Interviewer: The target is antibiotic biosynthesis monooxygenase from Apibacter adventoris.

Target sequence: MTELKIIATLIIKNGYNREFEEILHFIADESRKESGNISYEIHQDIKNPLKFLILETWKSQEAINEHNLTLHFKKFTDSIKNKIDMLQIDIIKKIY

Starting minibinder: EEVVEVEEVSVEGDRVRVKARSEDGTRIIIRVDYEDMSKEEAIEFALELIALFSGFKVKVKKR

Designer: Every structure and outcome here is predicted, and none rests on a measurement.

Interviewer: What does Asp24Tyr/Asp36Glu do to the binder in the first round?

Designer: Computed binding is essentially unchanged, so the starting design stays. In a binder loop, Asp24 hydrogen-bonds to the backbone of target Asn82, while Tyr24 instead rests against target Lys81 and Asn82, perhaps an even trade. Binder Glu36, also in a loop, keeps the hydrogen bond to target Thr2.

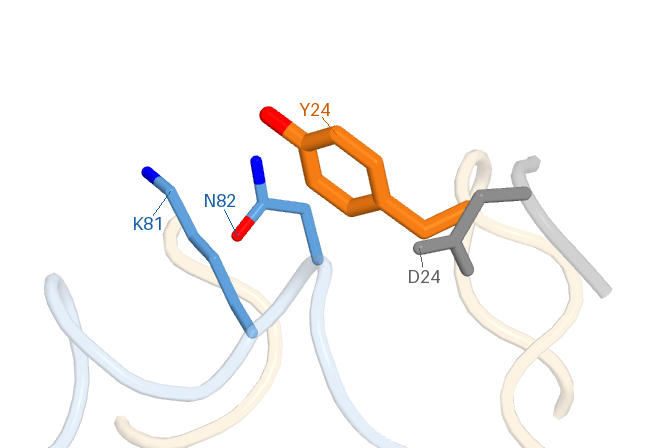
Asp24Tyr beside target Lys81 and Asn82, with the old side chain gray, the new one orange and target residues blue. These views use one predicted model apiece and draw its polar contacts as dashes; the text goes by what most predictions agree on, which may be fewer bonds.

Interviewer: How about Arg27Thr/Arg31Asn/Leu52Ala?

Designer: The prediction hardly moves, and these are not kept. Positions 27 and 31 in the binder's third strand pair with the target through backbone hydrogen bonds, which survive. Binder Asn31 replaces a salt bridge to target Asp90 with a hydrogen bond. In the binder's helix, Ala52 gives up leucine's packing against target Asn68 and Phe73, with no evident net cost.

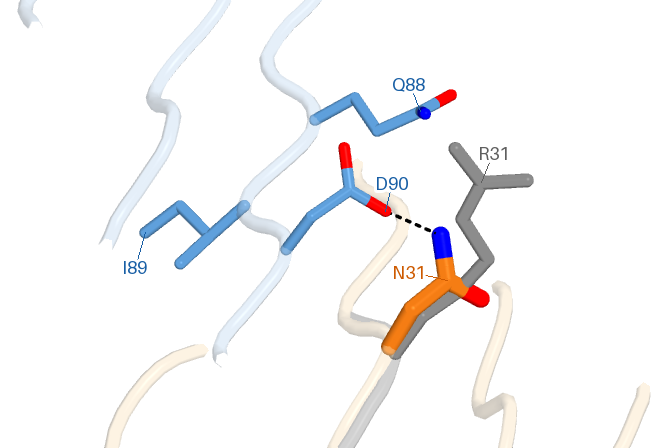
Arg31Asn with target Gln88, Ile89 and Asp90.

Interviewer: What comes of Arg31Tyr/Leu49Gln/Phe53Leu?

Designer: A predicted loss against the starting design. Phe53 on the binder's helix sits among target Phe73, Phe76, Thr77, Ile80, Leu87 and Ile89, and the smaller leucine reaches only part of that largely hydrophobic pocket. Binder Tyr31 forfeits the salt bridge, though Gln49 adds a hydrogen bond to target Asn68. An underfilled pocket is a plausible cause, but no substitution is isolated.

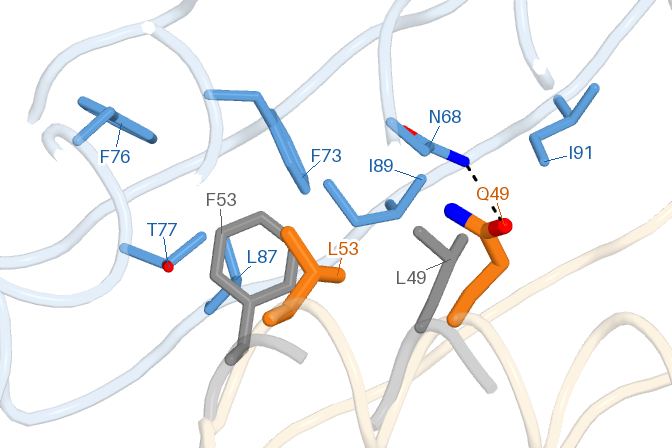
Phe53Leu and Leu49Gln amid target residues including Asn68, Phe73, Leu87 and Ile89.

Interviewer: And Thr26Tyr/Leu49Arg/Phe53Gln?

Designer: Computed binding goes down. The binder cannot be placed reliably, so its new contacts are unknown. Beforehand, binder Thr26 hydrogen-bonds to the backbone of target Ile84, while binder Leu49 and Phe53 face mostly nonpolar side chains. Burying a charge and an amide there is probably costly.

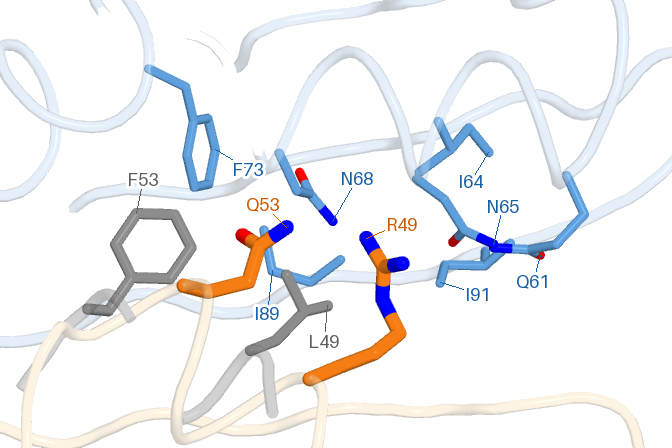
Phe53Gln and Leu49Arg with target residues including Asn68, Phe73, Ile89 and Ile91.

Interviewer: What happens with Val32Ile?

Designer: Computed binding goes up, making this the best design so far. Val32 in the binder's third strand only grazes target Ile91, whereas isoleucine settles against it. The extra carbon seems to close a hydrophobic gap while preserving the branched shape that suits a strand.

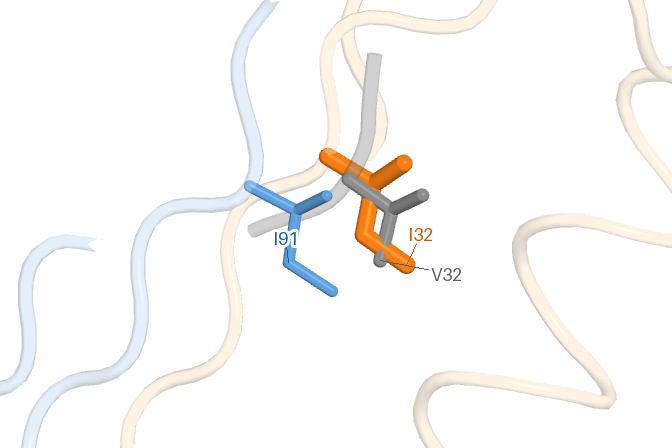
Val32Ile next to target Ile91.

Interviewer: How does Ile28Val/Leu52Asn fare?

Designer: It is computed to be unfavorable. Binder position 28 has only glancing contact with target Leu87 either way. On the helix, binder Asn52 still meets target Asn68 but loses target Phe73. Alanine here is tolerated in an earlier combination, so the trouble may be a polar amide near the aromatic ring more than the missing contact.

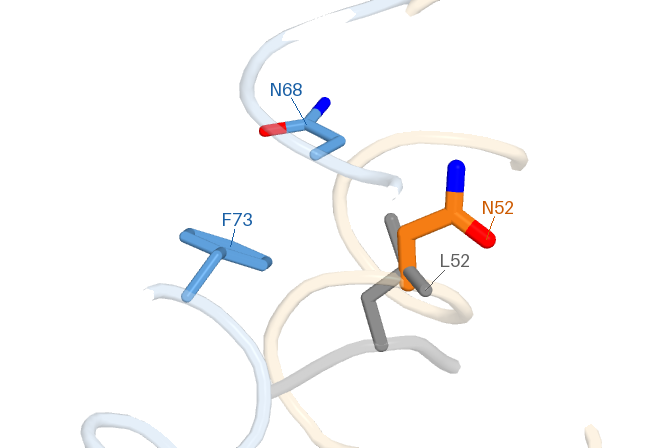
Leu52Asn with target Asn68 and Phe73.

Interviewer: What about Ile30Thr/Arg31Lys/Phe45Trp/Leu49Phe?

Designer: Together they give a predicted loss. In the binder's strand, Thr30 nearly loses contact with target Ile89, and Lys31 lacks arginine's salt bridge to target Asp90. The binder's helix gains contacts: Trp45 adds target Ile64 and a hydrogen bond to target Asn65, and Phe49 presses against target Ile64, Ile89 and Ile91. The strand's losses may outweigh those additions.

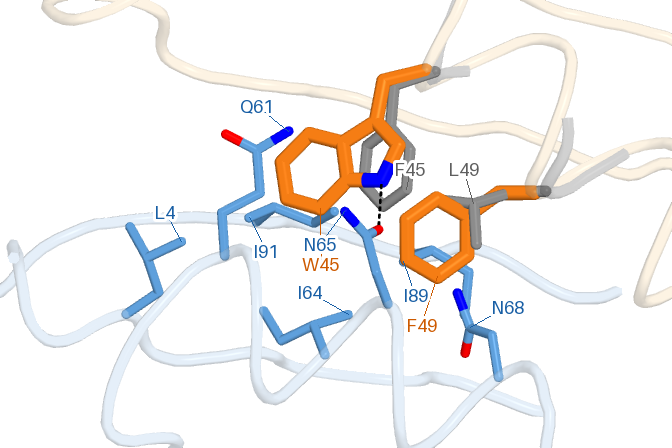
Phe45Trp and Leu49Phe facing target residues including Ile64, Asn65, Ile89 and Ile91.

Interviewer: What does Ile32Ser do?

Designer: Computed binding goes down, so the binder keeps Ile32. Serine still contacts target Ile91, and binder Phe45 and Leu49 even gain packing. But a small hydroxyl-bearing side chain is presumably a poor partner for isoleucine, suggesting that the chemistry of this contact matters.

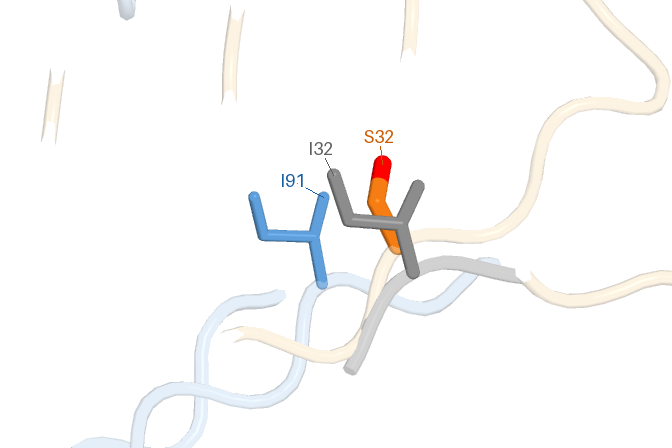
Ile32Ser next to target Ile91.

Interviewer: And the round with Asp33Val/Phe45Trp?

Designer: It brings a predicted gain, and both are carried forward. Binder Val33 retains the backbone hydrogen bond to target Ile91 and adds nonpolar contact with target Ile92; valine also generally suits strands better than aspartate. Binder Trp45 keeps phenylalanine's contacts with target Gln61 and Ile91, while its larger ring reaches target Ile64 and hydrogen-bonds to target Asn65. Either substitution, or both, could be responsible.

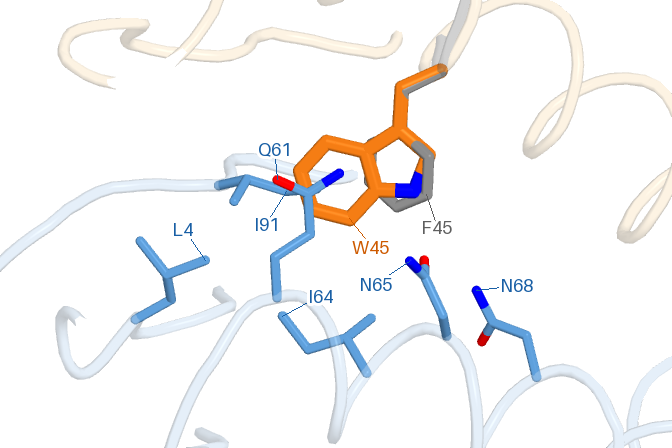
Phe45Trp among target residues including Gln61, Ile64, Asn65 and Ile91.

Interviewer: Where does Asp14Asn/Phe53Tyr lead?

Designer: The pair is computed to be favorable and joins the best design so far. Binder loop position 14 has no lasting target contact in either form. Binder Tyr53 keeps an aromatic ring against target Phe73, Thr77, Leu87 and Ile89, but loses target Phe76. These contacts don't explain the gain.

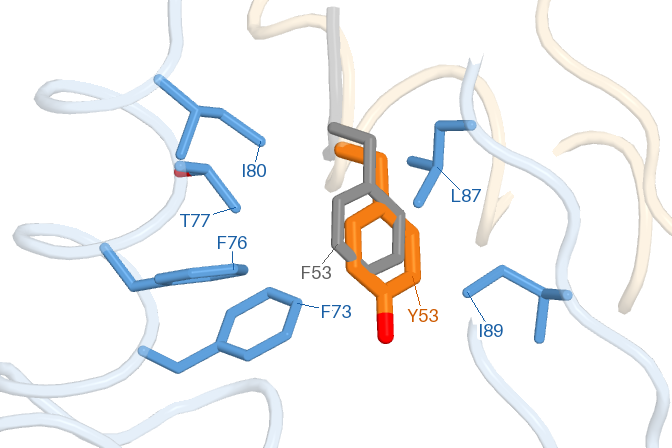
Phe53Tyr with target Phe73, Phe76, Thr77, Ile80, Leu87 and Ile89.

Interviewer: What is the effect of Ser10Lys/Ile28Val/Ser54Thr?

Designer: Computed binding goes up, and all three stay. Lys10, in the binder's first strand, makes no persistent target contact, binder Val28 still skims target Leu87, and Thr54 on the binder's helix newly brushes target Lys81. That offers little explanation. Seeing Ile28Val here does hint that Leu52Asn drives the earlier loss.

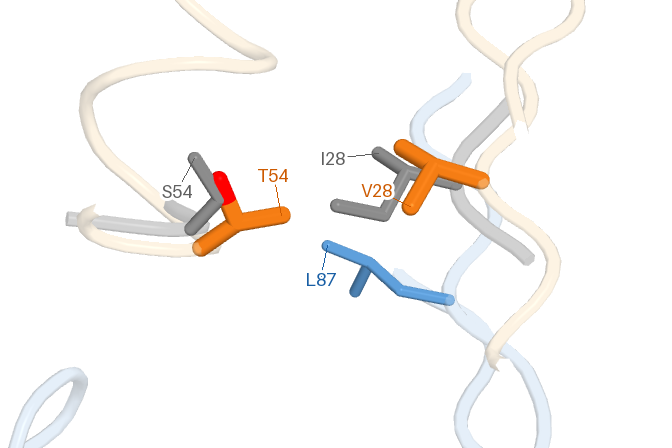
Ile28Val and Ser54Thr, shown with target Leu87.

Interviewer: How about Lys62Leu?

Designer: Computed binding stays about level, and the substitution is left behind. Neither side chain at this binder loop position engages the target consistently.

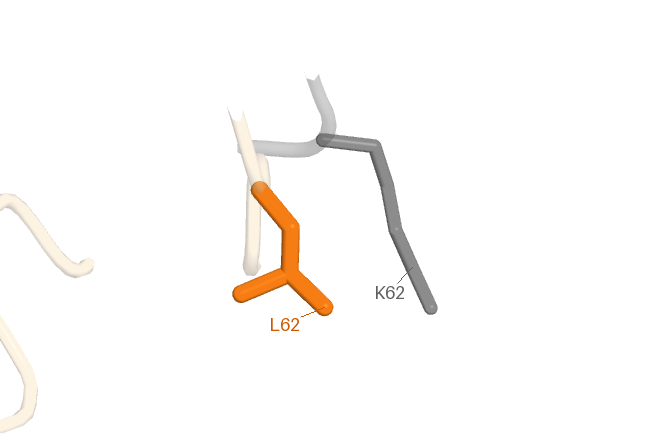
Lys62Leu, with no target residue near enough to draw.

Interviewer: And Val16Leu/Ala46Gly?

Designer: The pair is predicted to be about neutral and is not adopted. Position 16 lies in the binder's second strand and 46 in its helix, neither holding a target contact before or after.

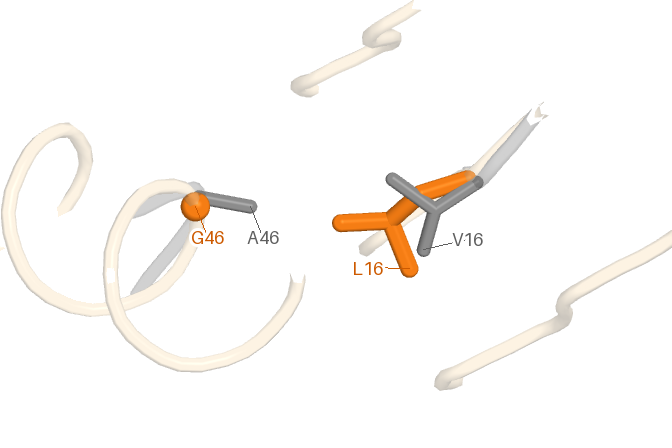
Val16Leu and Ala46Gly, with no target residue close enough to show.

Interviewer: What follows from Arg27Lys/Tyr53Glu?

Designer: A predicted loss. Binder Lys27 keeps the backbone pairing with target Asp85 and Leu87 but no longer lies against target Met86. Binder Glu53 contacts target Phe73, Leu87 and Ile89 as tyrosine does, yet brings a carboxylate into hydrophobic surroundings. Stripping water from that charge is a likely penalty, though both substitutions may contribute.

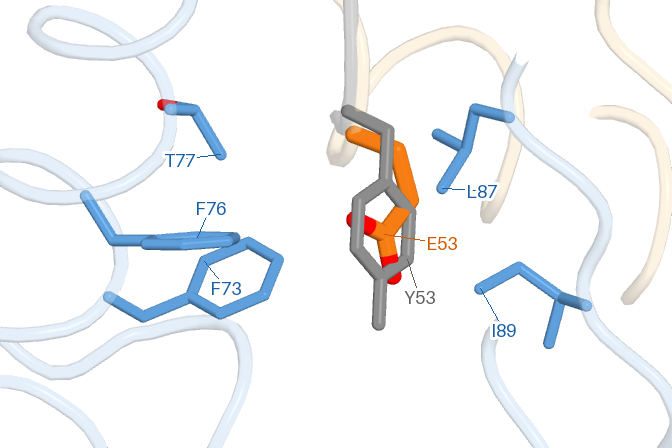
Tyr53Glu with target Phe73, Phe76, Thr77, Leu87 and Ile89.

Interviewer: How does Leu49Phe/Phe56Leu turn out?

Designer: There is no appreciable predicted change, so neither is kept. Binder Phe49 fits against target Ile89 and Ile91, where leucine makes only marginal contacts. In a binder loop, Leu56 surrenders most of phenylalanine's contact with target Lys81. Added contacts around the helix bring no net benefit in this pairing.

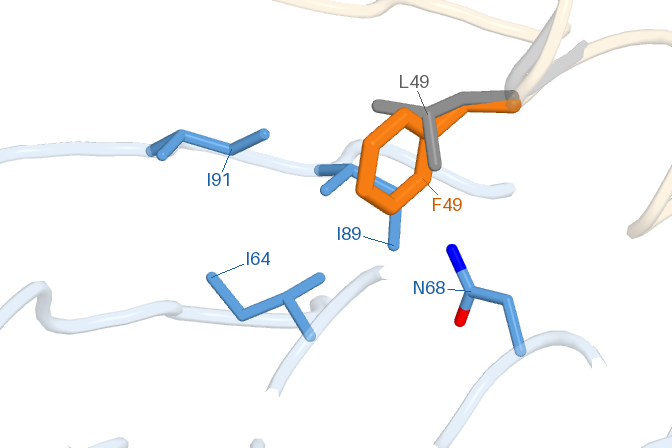
Leu49Phe with target Ile64, Asn68, Ile89 and Ile91.

Interviewer: What about Arg31Lys/Val33Ala/Thr54Val?

Designer: Computed binding goes down sharply. Backbone pairing persists at binder positions 31 and 33, but Lys31 again lacks the salt bridge to target Asp90. Binder Val54 and Phe56 lose contact with target Lys81, as does binder Ile29 with target Met86, and alanine may weaken the strand. Since the earlier combination containing Arg31Asn tolerates losing the salt bridge, several effects probably add up here.

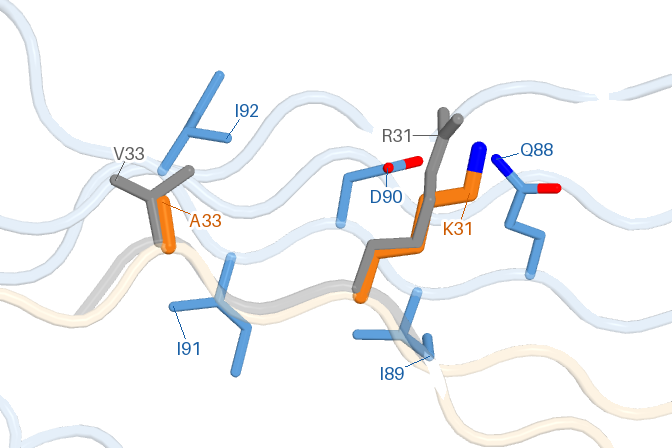
Arg31Lys and Val33Ala along target Gln88 through Ile92.

Interviewer: What does Val9Ile do?

Designer: It leaves computed binding much the same, and the best design so far stands. This position in the binder's first strand has no regular target contact with either residue.

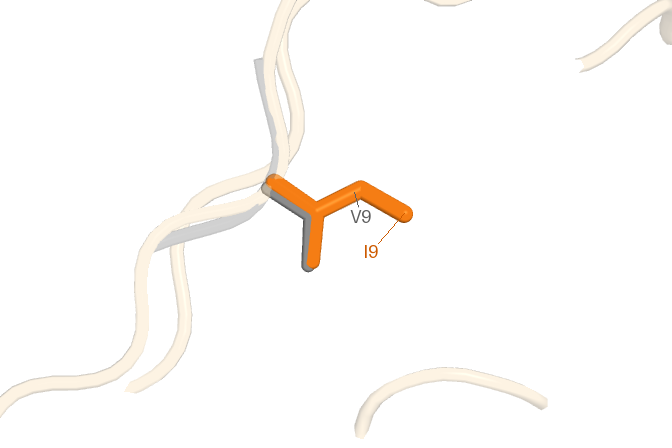
Val9Ile, with no target residue within drawing range.

Interviewer: And Ile30Met/Trp45Tyr?

Designer: The prediction is roughly a tie, so neither goes forward. Binder Met30 covers target Ile89 as isoleucine does. Binder Tyr45 loses target Ile64 but stays against target Gln61 and Ile91, hydrogen-bonding to the glutamine. Both positions appear to accept a chemically similar replacement.

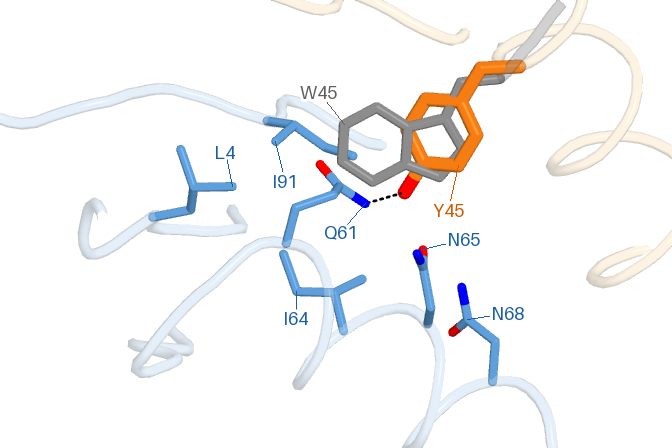
Trp45Tyr among target residues including Gln61, Ile64 and Ile91.

Interviewer: What comes of Glu7Tyr/Val9Ile/Phe56Leu/Lys62Leu?

Designer: The set is computed to be favorable and is kept. Binder positions 7 and 9 in the first strand and 62 in a loop have no sustained target contact, and Leu56 loosens the contact with target Lys81, so the interface offers no explanation. Only Glu7Tyr is new, the others appearing in neutral rounds, but it is never tried alone.

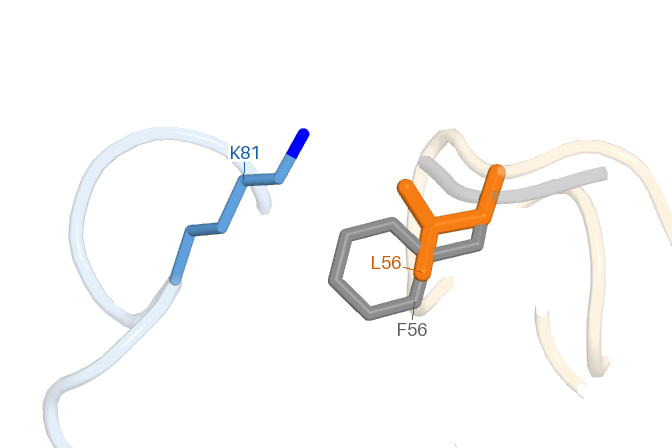
Phe56Leu beside target Lys81.

Interviewer: Which design is best overall?

Designer: That one, with a large predicted gain over the start. It carries Glu7Tyr/Val9Ile/Ser10Lys/Asp14Asn/Ile28Val/Val32Ile/Asp33Val/Phe45Trp/Phe53Tyr/Ser54Thr/Phe56Leu/Lys62Leu, and its interface is modelled with confidence.

Final sequence: EEVVEVYEIKVEGNRVRVKARSEDGTRVIIRIVYEDMSKEEAIEWALELIALYTGLKVKVKLR

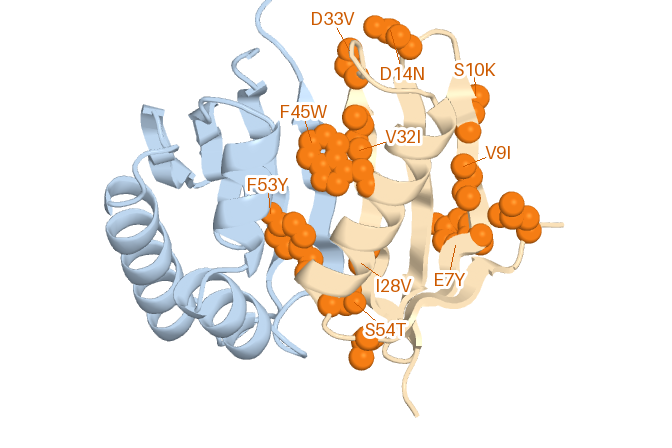
The whole final complex, with the target pale blue, the binder pale orange and side chains that differ from the start as orange spheres.

Interviewer: So what does this target want from a binder?

Designer: The predictions favor a binder strand, positions 26 to 33, hydrogen-bonded along the target's backbone from Ile84 to Ile91. Its preferred side chains include isoleucine or methionine at 30 against target Ile89, isoleucine at 32 against target Ile91, and valine at 33 against target Ile92. Binder Ile32 has the cleanest support, outdoing both valine and serine in single substitutions. Binder Arg31 and Glu35 supply salt bridges to target Asp90 and Lys93.

On the binder's helix, the predictions favor a large aromatic at 45, against target Gln61 and Ile91, and another at 53, against target Phe73, Leu87 and Ile89, with leucine at 52 beside target Asn68. They disfavor serine at binder position 32. On the weaker evidence of combined substitutions, they also argue against threonine at 30, lysine at 31, alanine at 33, asparagine at 52, and leucine, glutamine or glutamate in place of the ring at 53.